# A nanobody against a SocA family protein

The target, a SocA family protein from Negativicutes: MKARDVALFFLLKDTDNTVFTQNLVNKNDRTFYDGNARLNKFLHLAQNIYLAKYGELLYDDDLLAYDNGGVVQEVQKGYGFLLHNKQKLSSSICITEQAKSFLNVFYDVFKNASLDELIQLSHEDESWVDKHKYGTDLKLIKMDTAKYAEQYKKQYSDILQVMDGLGA

The starting nanobody, numbered sequentially along its chain: QVQLVESGGGLVQAGGSLRLSCAASGFTFRDYSFGWYRQAPGKQRELVAAILWVGIGAYADFVEGRFTISRGNAKNTVYLQMNSLSVEDTAVYYCATKDRNPYSPGQDYWGQGTQVTVSS

Co-folded model of the target and the binder:
Amino acid sequence: MKARDVALFFLLKDTDNTVFTQNLVNKNDRTFYDGNARLNKFLHLAQNIYLAKYGELLYDDDLLAYDNGGVVQEVQKGYGFLLHNKQKLSSSICITEQAKSFLNVFYDVFKNASLDELIQLSHEDESWVDKHKYGTDLKLIKMDTAKYAEQYKKQYSDILQVMDGLGA
Amino acid sequence: QVQLVESGGGLVQAGGSLRLSCAASGFTFRDYSFGWYRQAPGKQRELVAAILWVGIGAYADFVEGRFTISRGNAKNTVYLQMNSLSVEDTAVYYCATKDRNPYSPGQDYWGQGTQVTVSS
Repeated sequence: MKARDVALFFLLKDTDNTVFTQNLVNKNDRTFYDGNARLNKFLHLAQNIYLAKYGELLYDDDLLAYDNGGVVQEVQKGYGFLLHNKQKLSSSICITEQAKSFLNVFYDVFKNASLDELIQLSHEDESWVDKHKYGTDLKLIKMDTAKYAEQYKKQYSDILQVMDGLGA
Repeated sequence: QVQLVESGGGLVQAGGSLRLSCAASGFTFRDYSFGWYRQAPGKQRELVAAILWVGIGAYADFVEGRFTISRGNAKNTVYLQMNSLSVEDTAVYYCATKDRNPYSPGQDYWGQGTQVTVSS
């Protein structure tokens, strides 16, 4: 699947535009839209937790090691366009039924998260820790997420248990 | 070892409020996620709310904004603030966590439960 389609799925779940906004924030000497950061942290964590649950990647796009966690470049650069056109683009979304079920419960868990909490989770990802150096966002450093599948099964076991309890 | 002790249950009239507490000991509290579960007579135990180690709270759909889970890391305590209670909320409420030590078996730990009874 494409990360763009996963991003659109999340944006469409946010029917009243309260989770993914265009409010400006500053974190780690970066100024950015709060909703853009949230959406990219959702993509980062959804990829890792999906890999932990199913042993396969949710999407084939690269995660880049930014100062504030993993970023999918196409989604980060295209945030305003995707946000404002999400309804128009909804018919183009290609997501499996297994992924839809996962993403619905994932959204319900993480929609209430603060940006600081999402950044903390992203910084605990060893695939980010191994690649990241502060001040190097422009170097577009790729994370090797697939390598950490077995570690993620242990690391996210609590989150997977919560998601199972909510999906019943 | 790991201990979870619930308190704050009791009898309350419909529309009322209760605050449940779960005092935790025997581990590094801030590294753990916690869940509040409930079981009514003749029903299966169900997740009410969970709070992750980073502080993210998640809620079952039936909560509908009435409950708030929180954690006080300085007091090693998890809280469930329950507002707008109805008779359907009558149950024994349990606090639970899972052992995250990579060198030991992952075991579920449960408190003894605290009774919540909502009268009409």

Every structure here, and every gain, loss or tie, is a computational estimate rather than a measurement.

## CDR3 and the hydrophobic stretch of CDR2

The first design changes the nanobody's Tyr103 to Leu, at a CDR3 position with no lasting contact with the target. It ranks level with the starting sequence, which remains the reference, the design to beat. Leucine finds no steady partner either, which probably explains the tie.

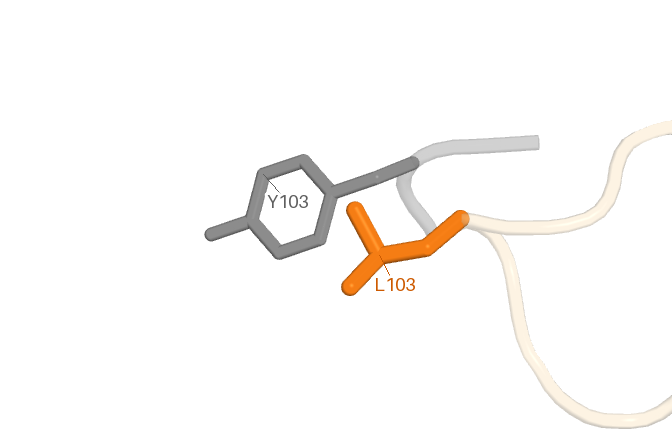
Tyr103 to Leu, with the old side chain gray and the new one orange; target residues, blue in other close-ups, are too distant to appear. These views use one predicted model apiece and draw its polar contacts as dashes; only those that persist from model to model count as bonds in the text.

In CDR2, the next design pairs Leu52 to Trp with Val54 to Thr. Leu52 lies against the target's Phe110 and Ile159, and Val54 against its Gln120 and Leu121. The pair is expected to hurt badly and is dropped. The nanobody can no longer be placed with confidence. Tryptophan may be too bulky, or threonine too polar, but the two effects cannot be separated.

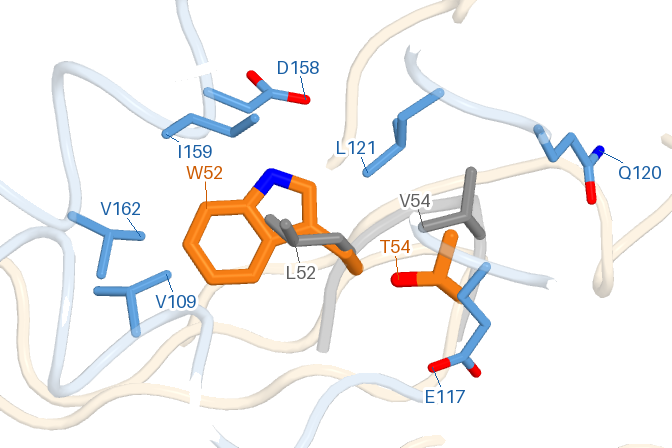
Leu52 to Trp and Val54 to Thr, near target residues including Gln120, Leu121 and Ile159.

Leu52 to Tyr, on its own, alters the same contact with the target's Phe110 and Ile159. It ranks far worse than the reference. The predicted pose is unreliable, so I can only infer that this hydrophobic spot accommodates leucine more easily than a long, rigid ring tipped with a hydroxyl.

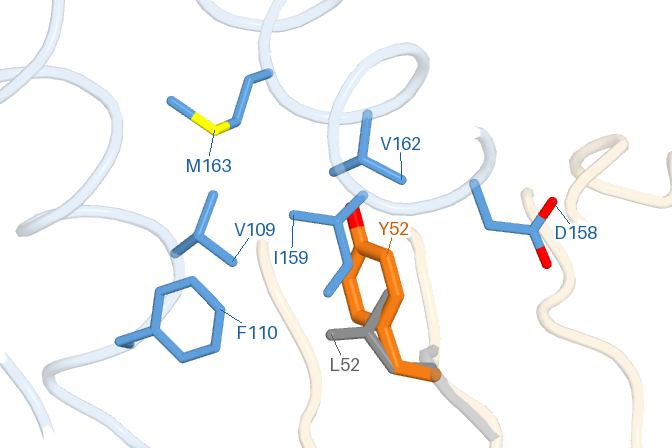
Leu52 to Tyr laid onto the earlier pose, with target Val109, Phe110, Ile159 and Val162.

Another design combines Tyr59 to Thr in CDR2 with Lys98 to Arg in CDR3. Tyr59 only grazes the target's Leu166, while Lys98 brushes its Ser157, Asp158 and Gln161. The result is far inferior by the score. Both new residues touch the target just as lightly, so the contacts do not explain the loss.

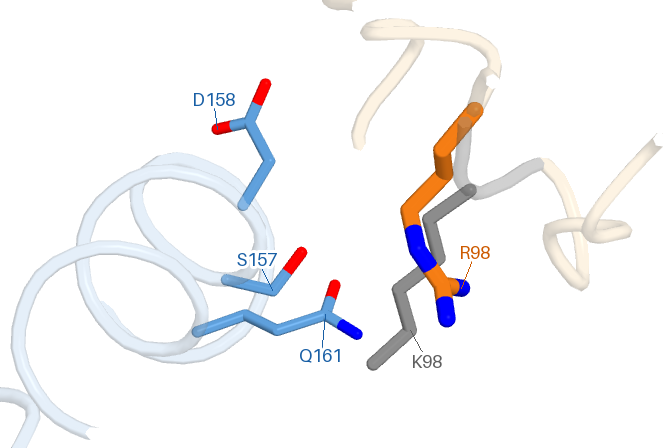
Lys98 to Arg beside target Ser157, Asp158 and Gln161.

Trp53 to Tyr in CDR2 comes together with Tyr103 to Leu. Trp53 rests on the target's Leu121 and Ile159 and hydrogen bonds to its Glu124; Tyr103 has no steady partner. This design ranks better and becomes the reference, carrying both mutations forward. Tyr53 gives up Ile159 but lies against Leu121 and Glu124, still hydrogen bonding to the latter. Since Leu103 was neutral alone and remains unengaged, the gain probably comes from Tyr53, whose hydroxyl may meet the carboxylate more comfortably than the indole NH does.

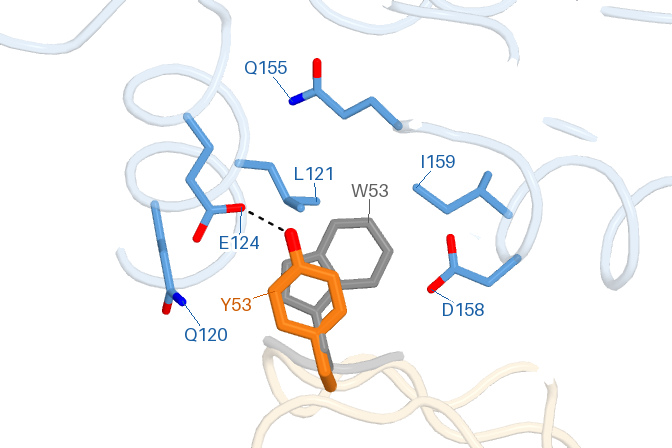
Trp53 to Tyr, with target residues including Leu121, Glu124 and Ile159.

## CDR1 and the length of CDR2

The next design makes Ser33 to Asp in CDR1, Ile56 to Val and Gly57 to Tyr in CDR2, and Arg100 to Gln in CDR3. Ser33 hydrogen bonds to the target's Asp158, and Arg100 forms a salt bridge with it. Ile56 covers target Phe110, Ala113 and Glu117, while Gly57 skims Val109 and Asn112. The set is expected to hurt severely, and no dependable pose emerges. Putting an acid beside Asp158 while removing a positive charge is a plausible cause, though the CDR2 mutations may contribute.

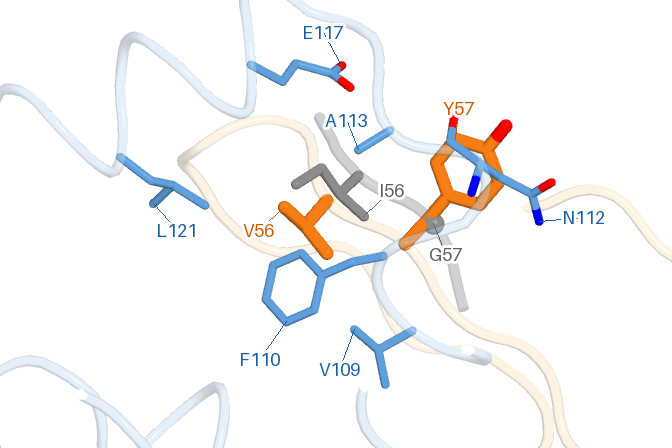
Ile56 to Val and Gly57 to Tyr laid onto the earlier pose, near target Val109, Phe110, Asn112 and Ala113.

Ser33 to His and Ala58 to Tyr enlarge two small residues, the first bonded to the target's Asp158 and the second, in CDR2, resting on its Val109. The design ranks far worse. Its placement is uncertain, perhaps because one or both rings lack room.

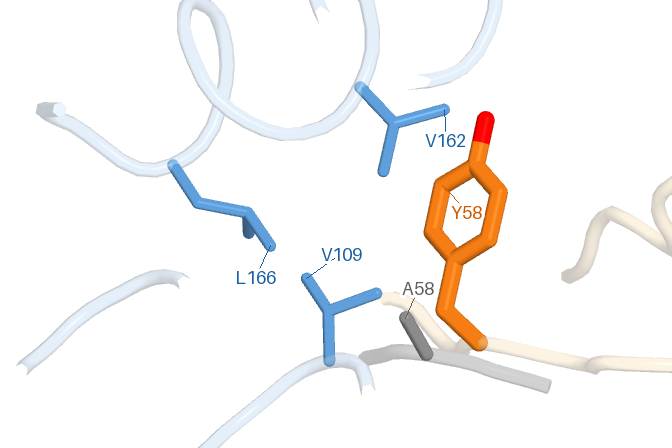
Ala58 to Tyr with target Val109, Val162 and Leu166.

Ala50 to Tyr changes the start of CDR2, where the alanine methyl meets Val162 on a target helix. By the score, this is greatly inferior to the reference. Tyrosine still contacts Val162 but gains no other partner, so its bulk probably just disturbs a close fit.

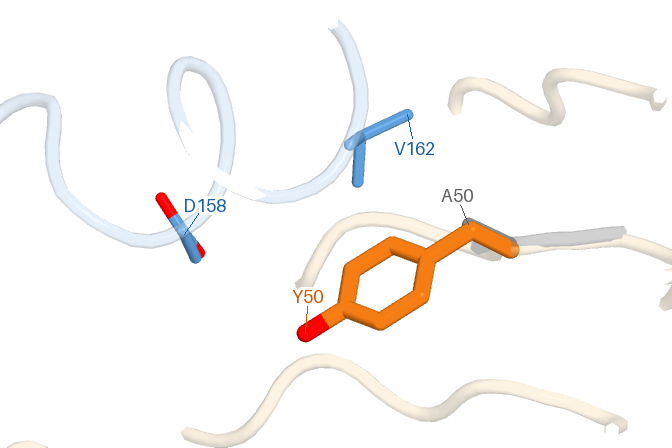
Ala50 to Tyr beside target Asp158 and Val162.

A broader design combines Ala50 to Val, Tyr53 to Trp, Gly55 to Ile and, in CDR3, Pro102 to Gln. On the target, Ala50 contacts Val162 and Tyr53 engages Leu121 and Glu124, while Gly55 and Pro102 lightly touch Glu117 and Lys154, respectively. It ranks far worse, with no trustworthy pose. Restoring tryptophan presumably undoes the earlier gain, and β-branched residues may crowd position 50 or strain the loop at 55, but none of these is isolated.

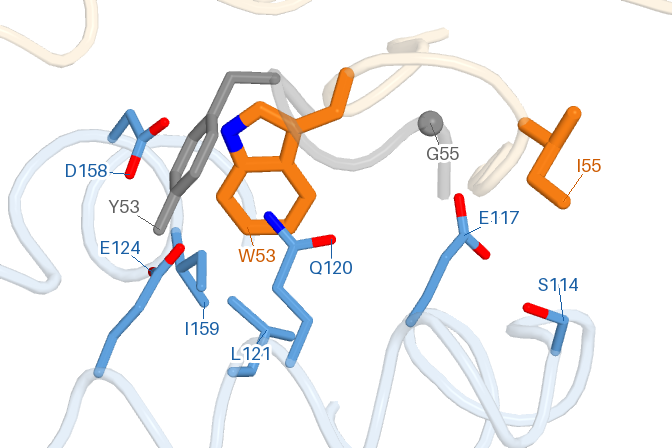
Tyr53 to Trp and Gly55 to Ile, near target residues including Glu117, Leu121 and Glu124.

Ala50 to Tyr now appears with Gly55 to Asn, replacing the methyl against target Val162 and the glycine that skims target Glu117. This is expected to hurt a great deal. The complex is too uncertain to read contacts from, but Tyr50 alone was already costly, and Asn55 evidently does not rescue it.

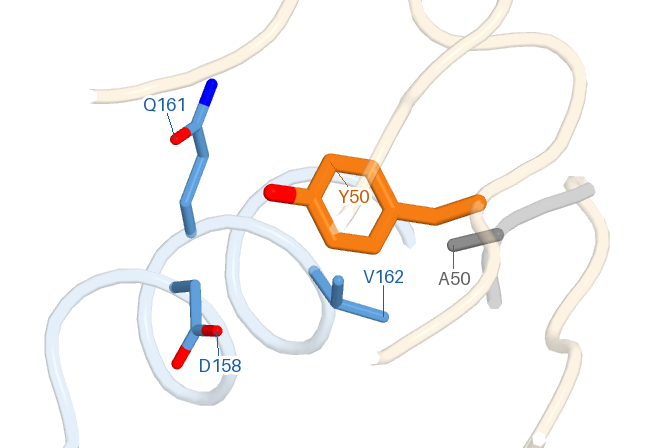
Ala50 to Tyr with target Asp158, Gln161 and Val162.

Ala50 to Gly removes the methyl that meets the target's Val162. The design ranks worse, though by less than with tyrosine. Glycine hardly reaches Val162. Elsewhere, the nanobody's Leu52 gains contact with target Val109 and Phe110, its Ser33 adds a backbone hydrogen bond with target Asp158, and its Asp61 no longer sits near the like charge of target Asp108. These shifts apparently cannot repay the lost packing or added flexibility, and alanine stays.

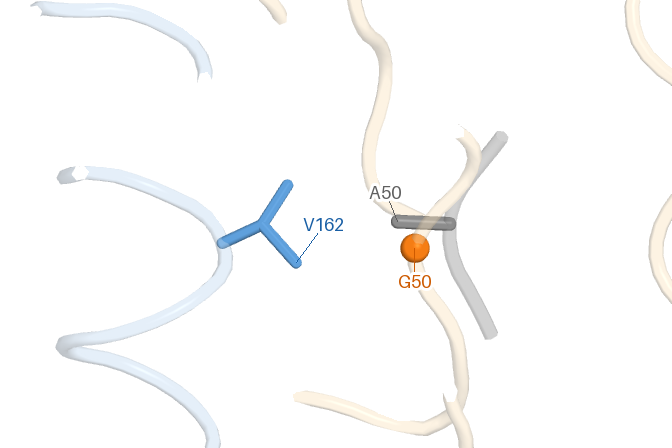
Ala50 to Gly opposite target Val162.

Tyr53 to Leu with Val54 to Tyr moves the aromatic ring one position along. In the reference, Tyr53 engages target Leu121 and Glu124, and Val54 touches target Gln120 and Leu121. The exchange is far inferior by the score. Tyr54 spreads over the target's Glu117, Gln120, Leu121 and Glu124 and takes over the hydrogen bond to Glu124, which Leu53 merely brushes. A ring at 54 thus seems no substitute for one at 53, although either mutation could be responsible.

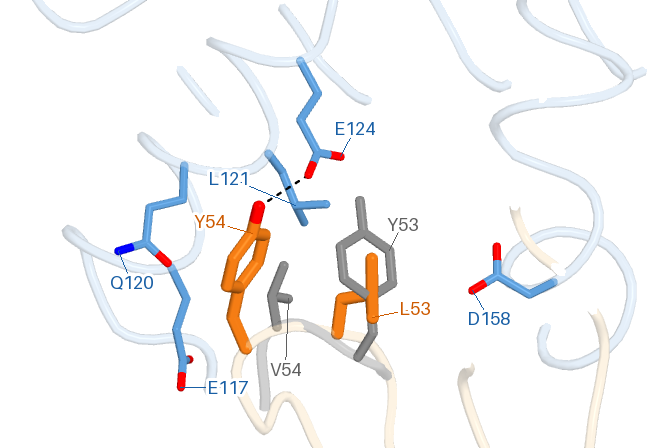
Tyr53 to Leu and Val54 to Tyr, with target Glu117, Gln120, Leu121 and Glu124.

## CDR3 and the flanking positions 33 and 58

Asn101 to Tyr changes a CDR3 residue that has no stable contact with the target. The mutation is expected to help, and it joins the reference. Tyr101 lies against the target's Lys154 and Gln155, and the nanobody's Lys98 gains a hydrogen bond to target Gln161, although Arg100 loses its salt bridge to target Asp158. A ring can lie along the methylenes of lysine and glutamine, and that added surface probably helps outweigh the lost ion pair.

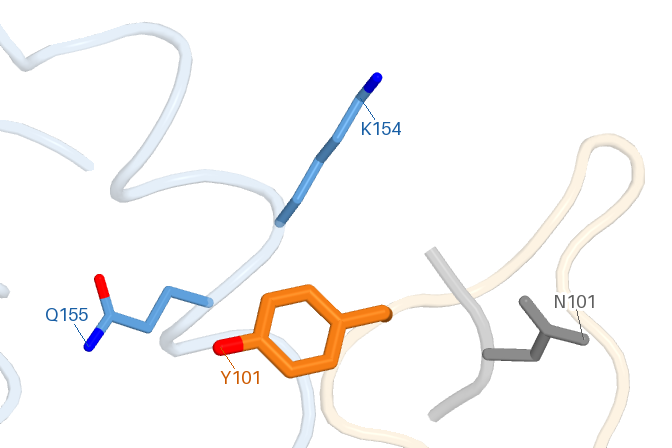
Asn101 to Tyr beside target Lys154 and Gln155, with the old binder laid onto the new pose.

Next, Ser33 to Thr accompanies three CDR3 mutations: Asp99 to Tyr, Pro102 to Ser and Gln107 to Pro. Ser33 bonds to target Asp158, Asp99 makes a backbone hydrogen bond with target Ser157, Pro102 leans on that same serine, and Gln107 has no steady partner. The design is superior by the score, and all four mutations enter the reference.

Thr33 keeps the Asp158 interactions and Tyr99 is unengaged. Ser102 now makes a backbone bond with Ser157, and Pro107 sits against target Gln161. The nanobody's framework Tyr37 replaces Lys98 as the hydrogen-bond partner of Gln161, its Gly57 gains a backbone bond with target Asn112, and its Leu103 reaches target Lys154, while Arg100 stops leaning on Asp158. I read this as a general resettling of the interface, with no single mutation to credit.

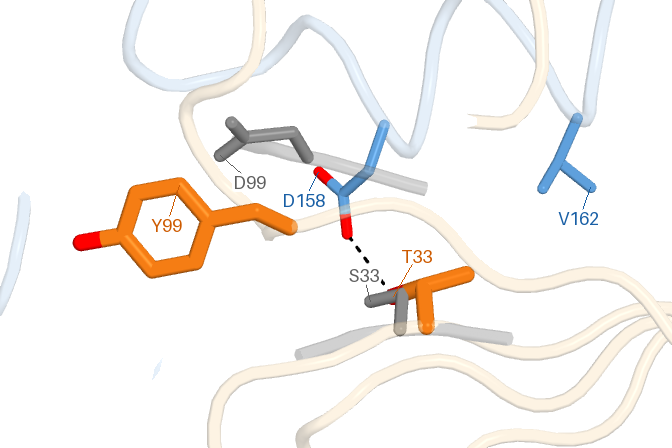
Ser33 to Thr and Asp99 to Tyr, with target Asp158 and Val162.

Ala58 to Ile is then combined with Tyr99 to Val, Tyr101 to Asp and Ser102 to Tyr. On the target, Ala58 touches Val109, Tyr101 covers Lys154 and Gln155, and Ser102 bonds with Ser157; Tyr99 has no regular contact. This ranks far worse. Ile58 additionally reaches target Val162 and Leu166, but Val99 and Asp101 engage nothing steadily, Tyr102 only grazes Lys154 and Ser157, and the bond from Gly57 to target Asn112 disappears. Losses in both loops probably contribute.

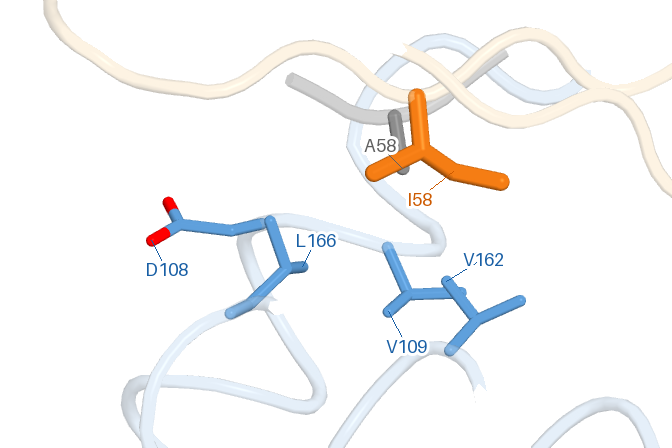
Ala58 to Ile among target Asp108, Val109, Val162 and Leu166.

Ala58 to Met changes only the small residue resting on target Val109. It is inferior to the reference by the score. Like isoleucine, methionine adds contacts with target Val162 and Leu166 while the nanobody's Gly57 loses its bond with target Asn112. The larger side chain may wedge the neighbouring backbone away, costing more than the extra packing returns.

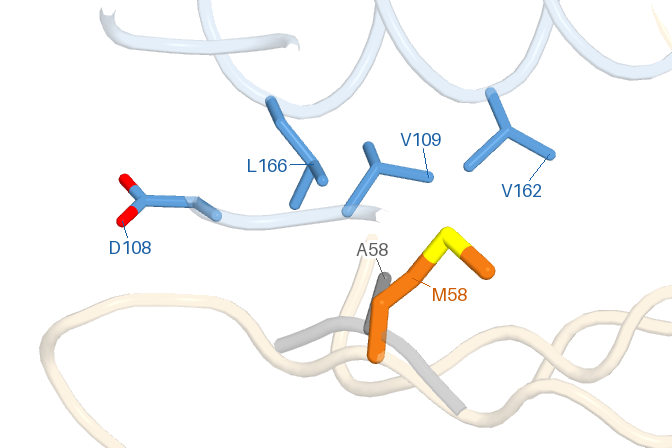
Ala58 to Met among target Asp108, Val109, Val162 and Leu166.

Ser102 to Gly strips the side chain from a residue that makes a backbone hydrogen bond with target Ser157. The ranking is essentially unchanged, and the reference keeps serine. Glycine makes the same bond, suggesting that the hydroxyl adds little.

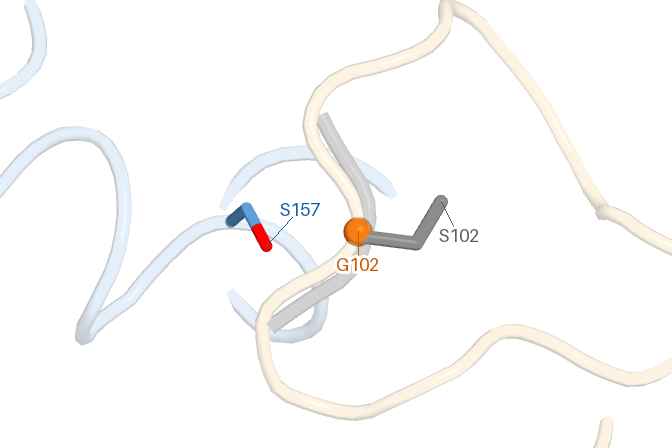
Ser102 to Gly beside target Ser157.

Another design makes Thr33 to Ser, Arg100 to Leu, Tyr101 to Asp and Pro107 to Thr. In this reference, Arg100 has a salt bridge to target Glu124 and a backbone bond with target Ser157. Thr33 bonds to the target's Asp158, Tyr101 covers its Lys154 and Gln155, and Pro107 meets its Gln161. The combination is expected to hurt heavily. Ser33 holds on to Asp158, but Leu100 only skims Ser157, and Asp101 and Thr107 lose steady contact. The nanobody's Tyr37, Lys98 and Ser102 also lose their interactions with Gln161, Asp158 and Ser157, respectively. CDR3 seems to loosen as a whole, and aspartate again fails to pair with Lys154.

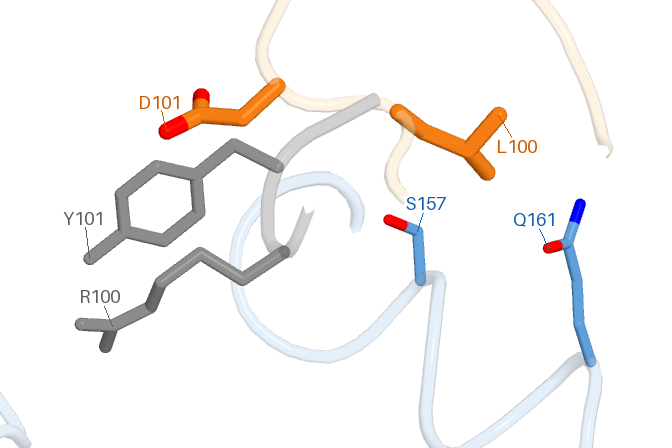
Arg100 to Leu and Tyr101 to Asp near target Ser157 and Gln161, with the old binder laid onto the new pose.

## The whole interface

The best design carries Ser33 to Thr, Trp53 to Tyr, Asp99 to Tyr, Asn101 to Tyr, Pro102 to Ser, Tyr103 to Leu and Gln107 to Pro. It ranks far better than the start, and its interface is predicted with confidence.

Its sequence: QVQLVESGGGLVQAGGSLRLSCAASGFTFRDYTFGWYRQAPGKQRELVAAILYVGIGAYADFVEGRFTISRGNAKNTVYLQMNSLSVEDTAVYYCATKYRYSLSPGPDYWGQGTQVTVSS

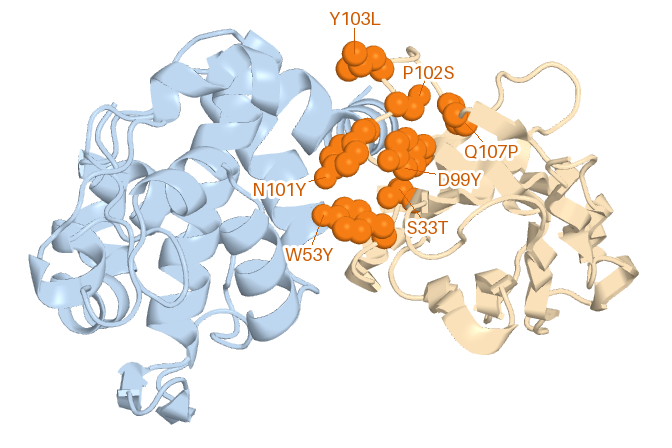
The final complex, with the target pale blue, the nanobody pale orange and the side chains that differ from the start as orange spheres.

Against this largely helical site, the predictions favor closely fitted aliphatic side chains over the hydrophobic patch. The nanobody's Ala50 meets target Val162, Leu52 meets Ile159, Val54 meets Leu121, Ile56 meets Phe110 and Ala58 meets Val109. Framework Leu47, never varied, covers target Val162, Gly165 and Leu166.

For the target's acids, they favor hydrogen-bond donors: Tyr53, joined by the charge of Arg100, for Glu124, and a small hydroxyl residue at 33 for Asp158. In CDR3 they favor tyrosine at 101 against target Lys154 and Gln155, and a loop that keeps its backbone bonds with target Ser157, with either serine or glycine at 102. The nanobody's Tyr37, Lys98 and Pro107 surround target Gln161, though their separate contributions are untested.

The predictions disfavor tyrosine or glycine at 50, aromatic rings at 52 and added bulk at 58. Aspartate at 33 or 101, and shifting the ring from 53 to 54, also look unfavorable, but only on the evidence of combined mutations. Extra bulk is expected to help where it reaches unused target surface, as at 101, and to hurt where a smaller residue already fits.